Target, a DNA-binding helix-turn-helix protein from Levilactobacillus: MIELDLRLIKSRRIELKLTQQDMADYLDMGSKANYSRYESGKYAFDANTIPMLHKVLGIPITKLFTQKVTDSETIASTEEVS

Starting antibody Fv: VH: EVQLQQSGPVLVKPGASVKISCKASGYTSTSKIIHWVRQSNGKSLEWIGRISLNSGRTSYKHNFKDKASLTVDKSSSTAYMELHSLTSEDSAVYYCARGMFDYWGQGTTLTVSS VL: QAVVTQESALTTSPGETVTLTCRSSTGAVTDGHGPNWVQEKPDHLFTGLIAGTDYREPGVPARFSGSLIGDKAALTITGAQTEDEAIYFCALMYELIWVFGGGTKLTVL

The site is largely helical. One stretch presents the acidic D22, D25 and D28 around the aromatic Y26, and another presents M52, H54, K55 and V56, with L16, K17 and L18 forming a further patch. Binder residues are labelled VH or VL and numbered sequentially along each chain, while unlabelled residues belong to the target. All structures and binding changes here come from computer modelling rather than laboratory measurement. Each candidate is built on the current lead and compared with it, beginning with the starting Fv.

## Candidate 1

VH M100→I, in CDR-H3, leaves predicted binding about the same. Methionine packs against Y26, K55 and V56, whereas the shorter, branched isoleucine reaches only Y26 and V56. Either hydrophobic side chain seems adequate, and the lead is unchanged.

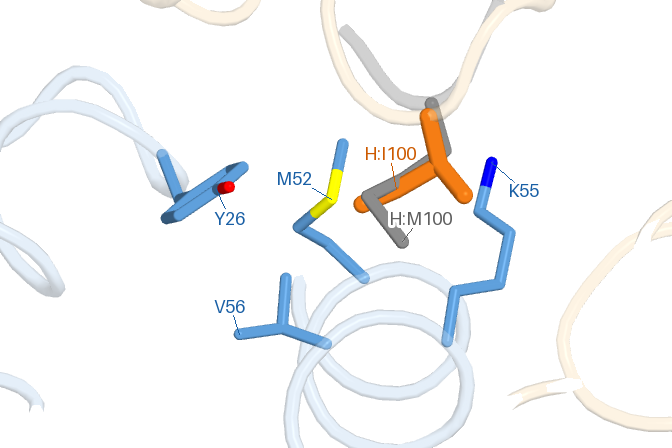
VH M100→I near Y26, K55 and V56, with the old side chain gray, the new one orange and target residues blue. In every panel, a dashed line is a polar contact in that particular model; the text goes by what most predictions agree on, which may be fewer bonds.

## Candidate 2

VH K32→W, VH N54→Q and VL L96→P together underperform severely in silico. In the lead, VH K32 forms a salt bridge with D28, VH N54 hydrogen-bonds to D25 and the G30 backbone, and VL L96 rests on L18. The candidate cannot be placed reliably, and no single mutation can be blamed.

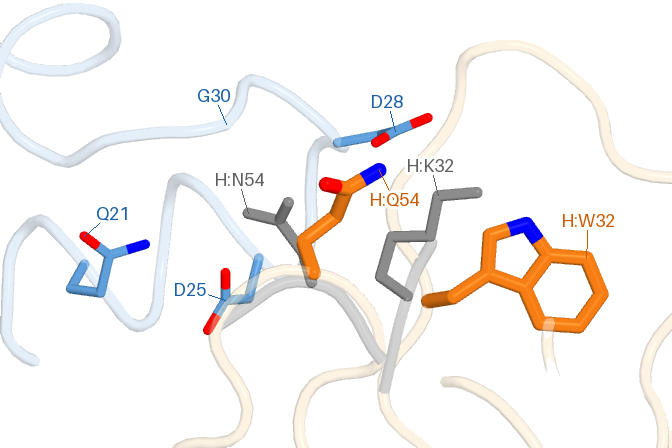
VH N54→Q and VH K32→W, overlaid on the lead's pose, near D25, D28 and G30.

## Candidate 3

VL G52→D, in CDR-L2, is predicted to destabilize the complex greatly. Glycine only grazes H54 and K55. Aspartate might seem a good partner for that lysine, but no dependable binding mode emerges.

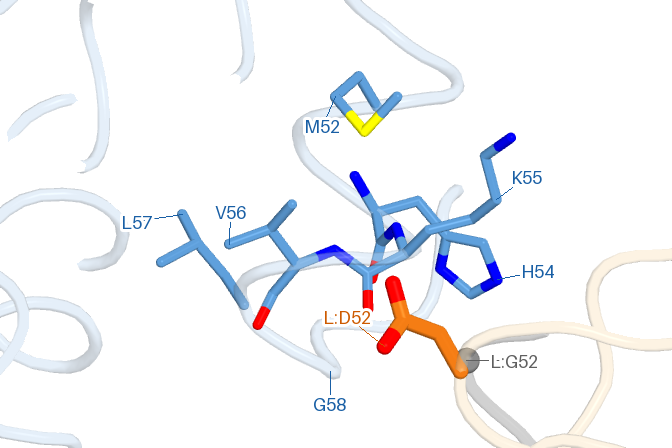
VL G52→D, overlaid on the lead's pose, near H54 and K55.

## Candidate 4

For VL G52→Y, the predicted effect is strongly negative, again without a trustworthy pose. Since an acid and an aromatic both fare badly, the position probably needs glycine's small size or backbone freedom beside H54 and K55.

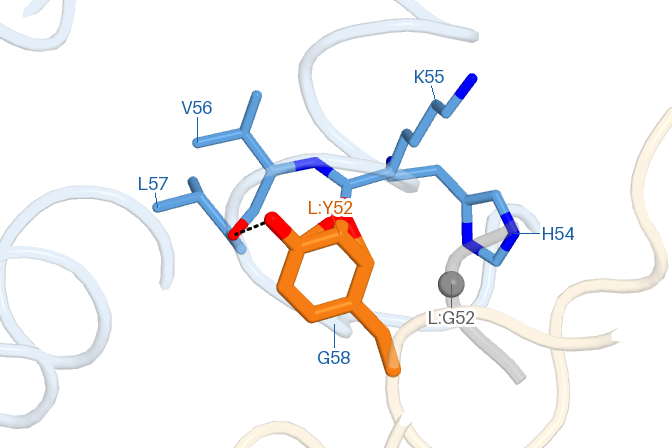
VL G52→Y near H54, K55 and G58.

## Candidate 5

VL G32→F, in CDR-L1, makes little predicted difference. Glycine skims R12 and L16, while phenylalanine packs against R12 and hydrogen-bonds to it through the backbone. Elsewhere, VH R57 leaves Q21. This glycine site evidently has room for bulk, but the mutation is not kept.

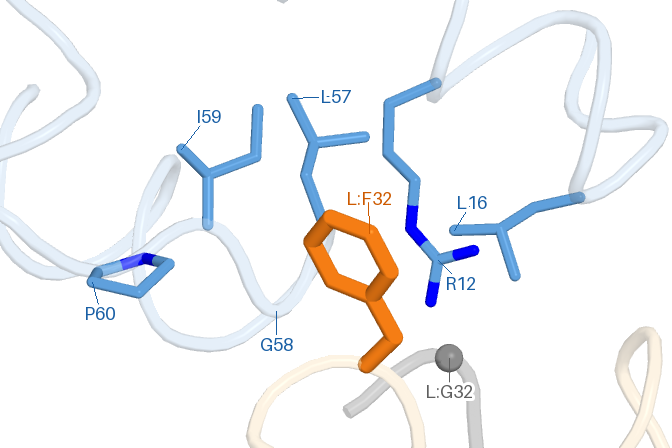
VL G32→F near R12 and L16.

## Candidate 6

The combination of VH T30→M, VH R57→K and VH G99→R is predicted to bind far more weakly. In the lead, VH R57 pairs with D22 and packs on Q21, while the other two positions lie lightly against Y26. Longer side chains may crowd that spot, but without a credible pose the cause stays open.

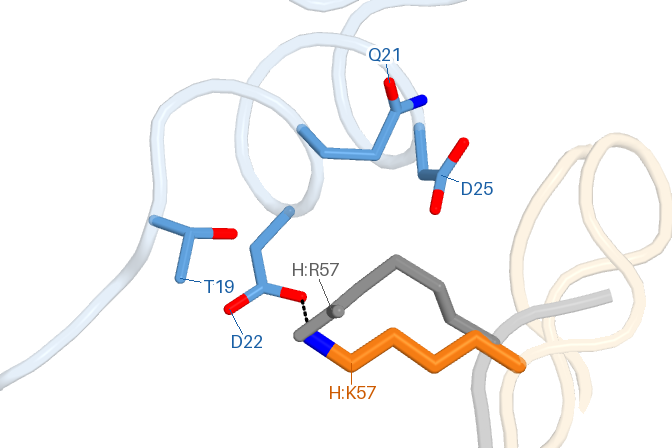
VH R57→K near Q21, D22 and D25.

## Candidate 7

VL D54→H, in CDR-L2, underperforms in silico. Aspartate hydrogen-bonds to the target's H54, whereas the new histidine packs against P60. VL Y55 gains a backbone hydrogen bond to H54, which apparently does not make up for the loss.

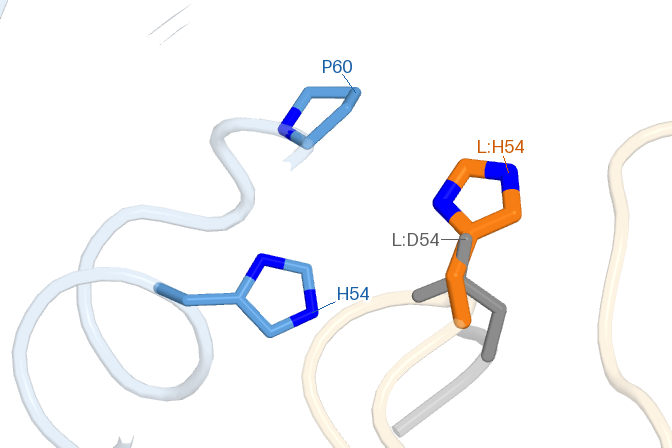
VL D54→H near the target's H54 and P60.

## Candidate 8

VH K32→R, in CDR-H1, is neutral in silico and is set aside. The backbone hydrogen bond with D25 survives, but the salt bridge with D28 becomes simple packing. A new salt bridge between VH R57 and D25 may compensate.

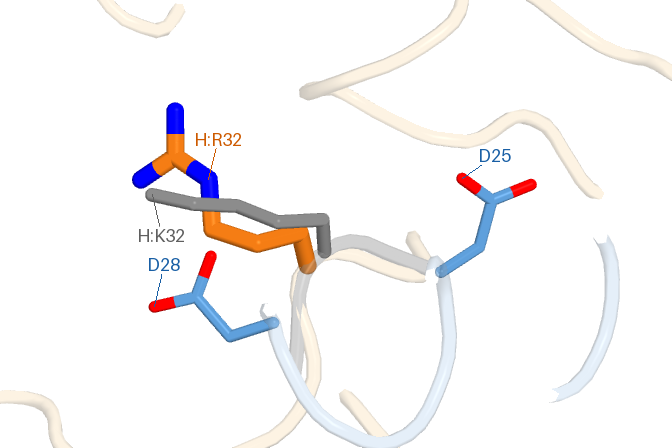
VH K32→R near D25 and D28.

## Candidate 9

With VH H35→W, in CDR-H1, predicted binding holds level and the lead stands. Both rings merely brush Y26. Nearby, VH M100 trades Y26 for M52 and VH D102 pairs with K55, among other shifts that seem to cancel out.

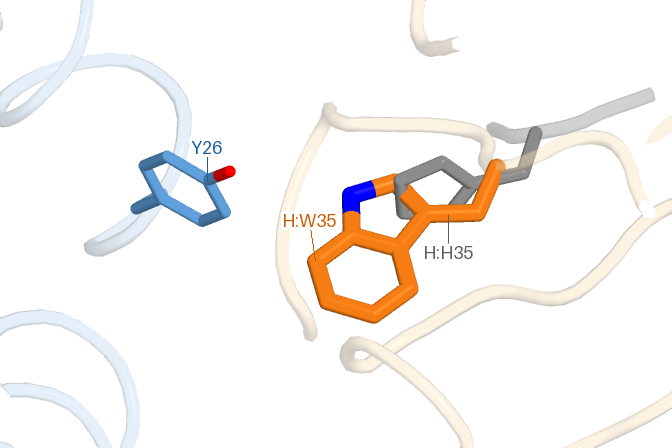
VH H35→W near Y26.

## Candidate 10

VH T30→S, VH N54→D and VH G99→K are jointly predicted to destabilize the complex. The new lysine pairs with D28, hydrogen-bonds to the Y26 backbone and packs on M52. However, VH D54 lacks asparagine's bonds to D25 and G30, and VH K32 loses its backbone bond with D25. Replacing a hydrogen-bond donor with an acid beside D25 is a plausible cause, though it is not tested alone.

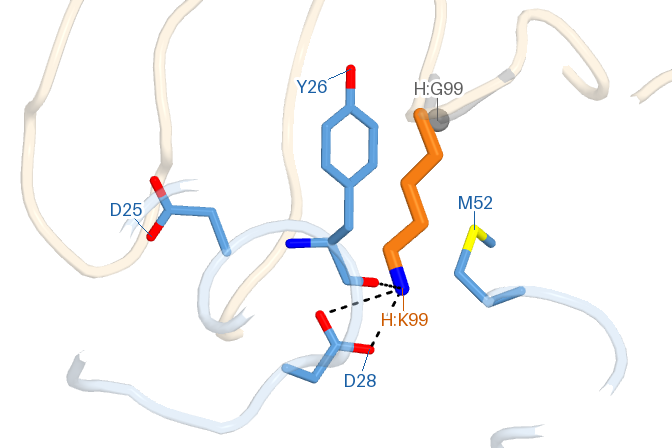
VH G99→K near Y26, D28 and M52.

## Candidate 11

The framework mutation VL A51→D has a large negative predicted effect. Alanine packs against K55, and with aspartate the model finds no convincing complex. Opposite charge alone seems insufficient, perhaps because a carboxylate is hard to bury in so snug a space.

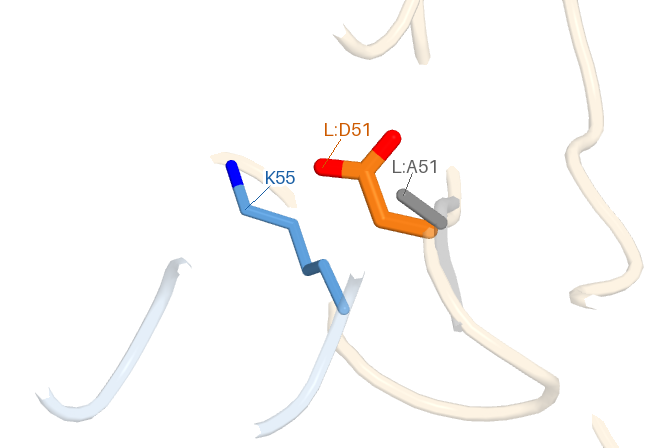
VL A51→D, overlaid on the lead's pose, near K55.

## Candidate 12

VH R50→S, in CDR-H2, is predicted to bind about as tightly as the lead, and is not adopted. Serine gives up the salt bridge with D22 and makes no lasting contact. That bridge appears dispensable, possibly because VH R57 also pairs with D22.

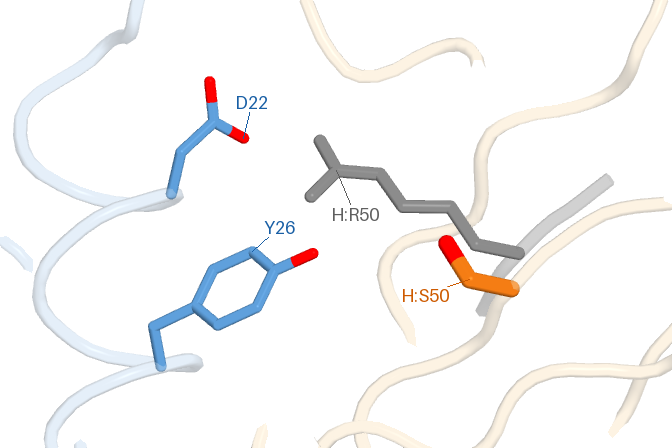
VH R50→S near D22 and Y26.

## Candidate 13

VH T30→A, in CDR-H1, outperforms the current lead in silico and replaces it. Threonine grazes Y26, L27 and D28, and alanine grazes only D28. These slight contacts do not explain the gain.

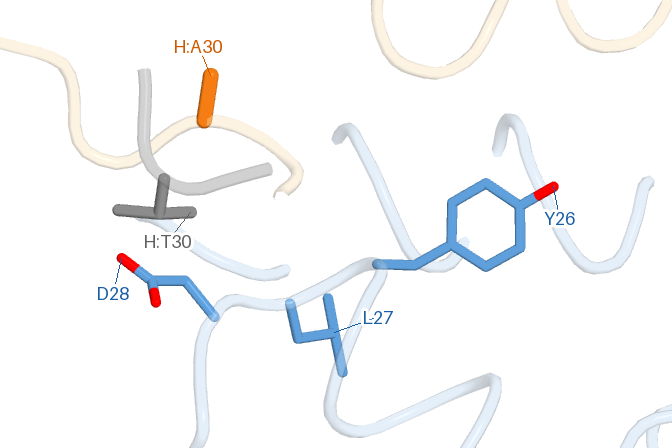
VH T30→A near Y26, L27 and D28.

## Candidate 14

Together, VH S31→E, VH S52→A and VH R57→I are predicted to weaken binding sharply. The glutamate packs on M52 rather than Y26, alanine cannot hydrogen-bond to D25, and isoleucine cannot pair with D22. VH K32 and VH N54 also lose their hydrogen bonds to D25. The acidic patch is probably left short of partners, although the individual effects cannot be separated.

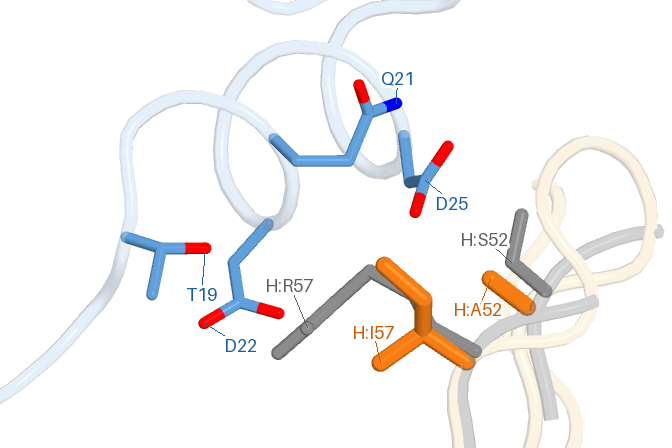
VH R57→I and VH S52→A near Q21, D22 and D25.

## Candidate 15

The predicted effect of VL D54→L is negative. Leucine packs against the target's H54 but cannot hydrogen-bond to it. Histidine at this position forfeits the same bond, which suggests that packing is a poor substitute here.

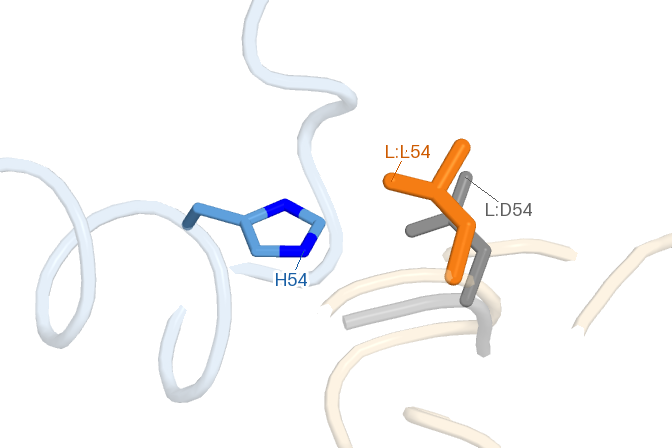
VL D54→L near the target's H54.

## Candidate 16

VH S31→T, VL E95→I and VL L96→I are together predicted to stabilize the complex, and all three enter the lead. Threonine retains packing on Y26, bonds to its backbone and reaches M52. In CDR-L3, VL I95 adds L16 to the existing K17 contact, while VL I96 keeps K17 but releases L18. VL G32 gains a backbone bond to R12, and some packing elsewhere is lost. Better nonpolar fit may be responsible, but the credit belongs to the set.

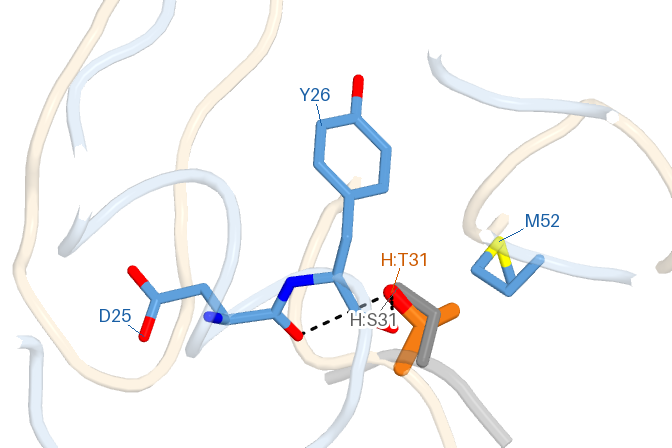
VH S31→T near D25, Y26 and M52.

## Candidate 17

VL M93→R, in CDR-L3, is predicted to bind more tightly and becomes the current lead. Arginine preserves methionine's packing on L16 and adds a hydrogen bond to the V56 backbone. Its long aliphatic stem and polar tip appear to suit both roles, outweighing the loss of the VL G32 bond to R12.

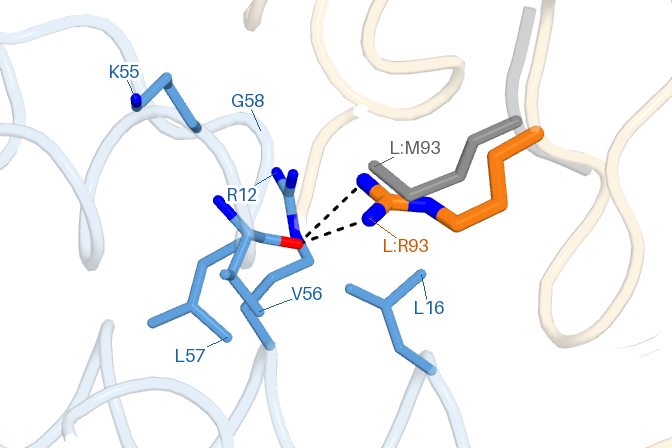
VL M93→R near R12, L16 and V56.

## The resulting design

The best design overall carries VH T30→A, VH S31→T, VL M93→R, VL E95→I and VL L96→I. Its interface is modelled with confidence, and it far outperforms the starting Fv in silico.

Final sequence: VH: EVQLQQSGPVLVKPGASVKISCKASGYTSATKIIHWVRQSNGKSLEWIGRISLNSGRTSYKHNFKDKASLTVDKSSSTAYMELHSLTSEDSAVYYCARGMFDYWGQGTTLTVSS VL: QAVVTQESALTTSPGETVTLTCRSSTGAVTDGHGPNWVQEKPDHLFTGLIAGTDYREPGVPARFSGSLIGDKAALTITGAQTEDEAIYFCALRYIIIWVFGGGTKLTVL

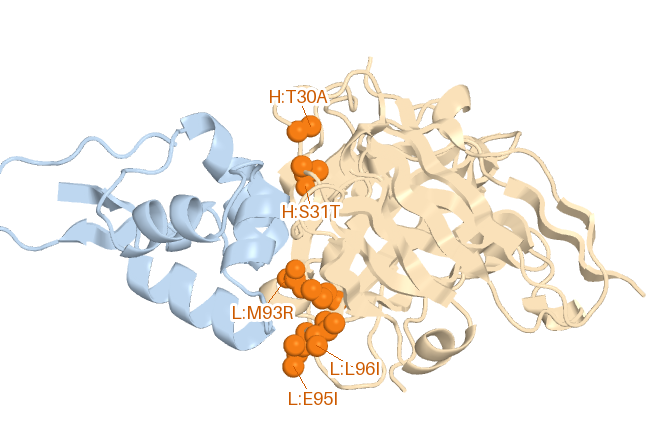
The final complex, with the target pale blue, the binder pale orange and the mutated side chains as orange spheres.

On the acidic face, the predictions favor hydrogen-bond donors and basic side chains. VH S52, VH N54 and VH S55 surround D25, VH R57 pairs with D22, and VH K32 pairs with D28, though arginine is tolerated there. Small residues suit VH 30 and VH 31, while VH I33 covers Y26 and a hydrophobic VH 100 covers V56.

Around H54 and K55, the models prefer the existing arrangement: compact VL A51 and VL G52, a hydrogen-bonding VL D54, VL Y55 for packing and VL E57 for the salt bridge. Near L16 and K17, they favor arginine at VL 93 to reach the V56 backbone, along with isoleucines at VL 95 and VL 96, which are supported only in combination with VH T31.

The predictions argue against enlarging VL A51 or VL G52, even to offer K55 an opposite charge, against trading the VL D54 hydrogen bond for packing, and against combinations that strip polar partners from D22 and D25.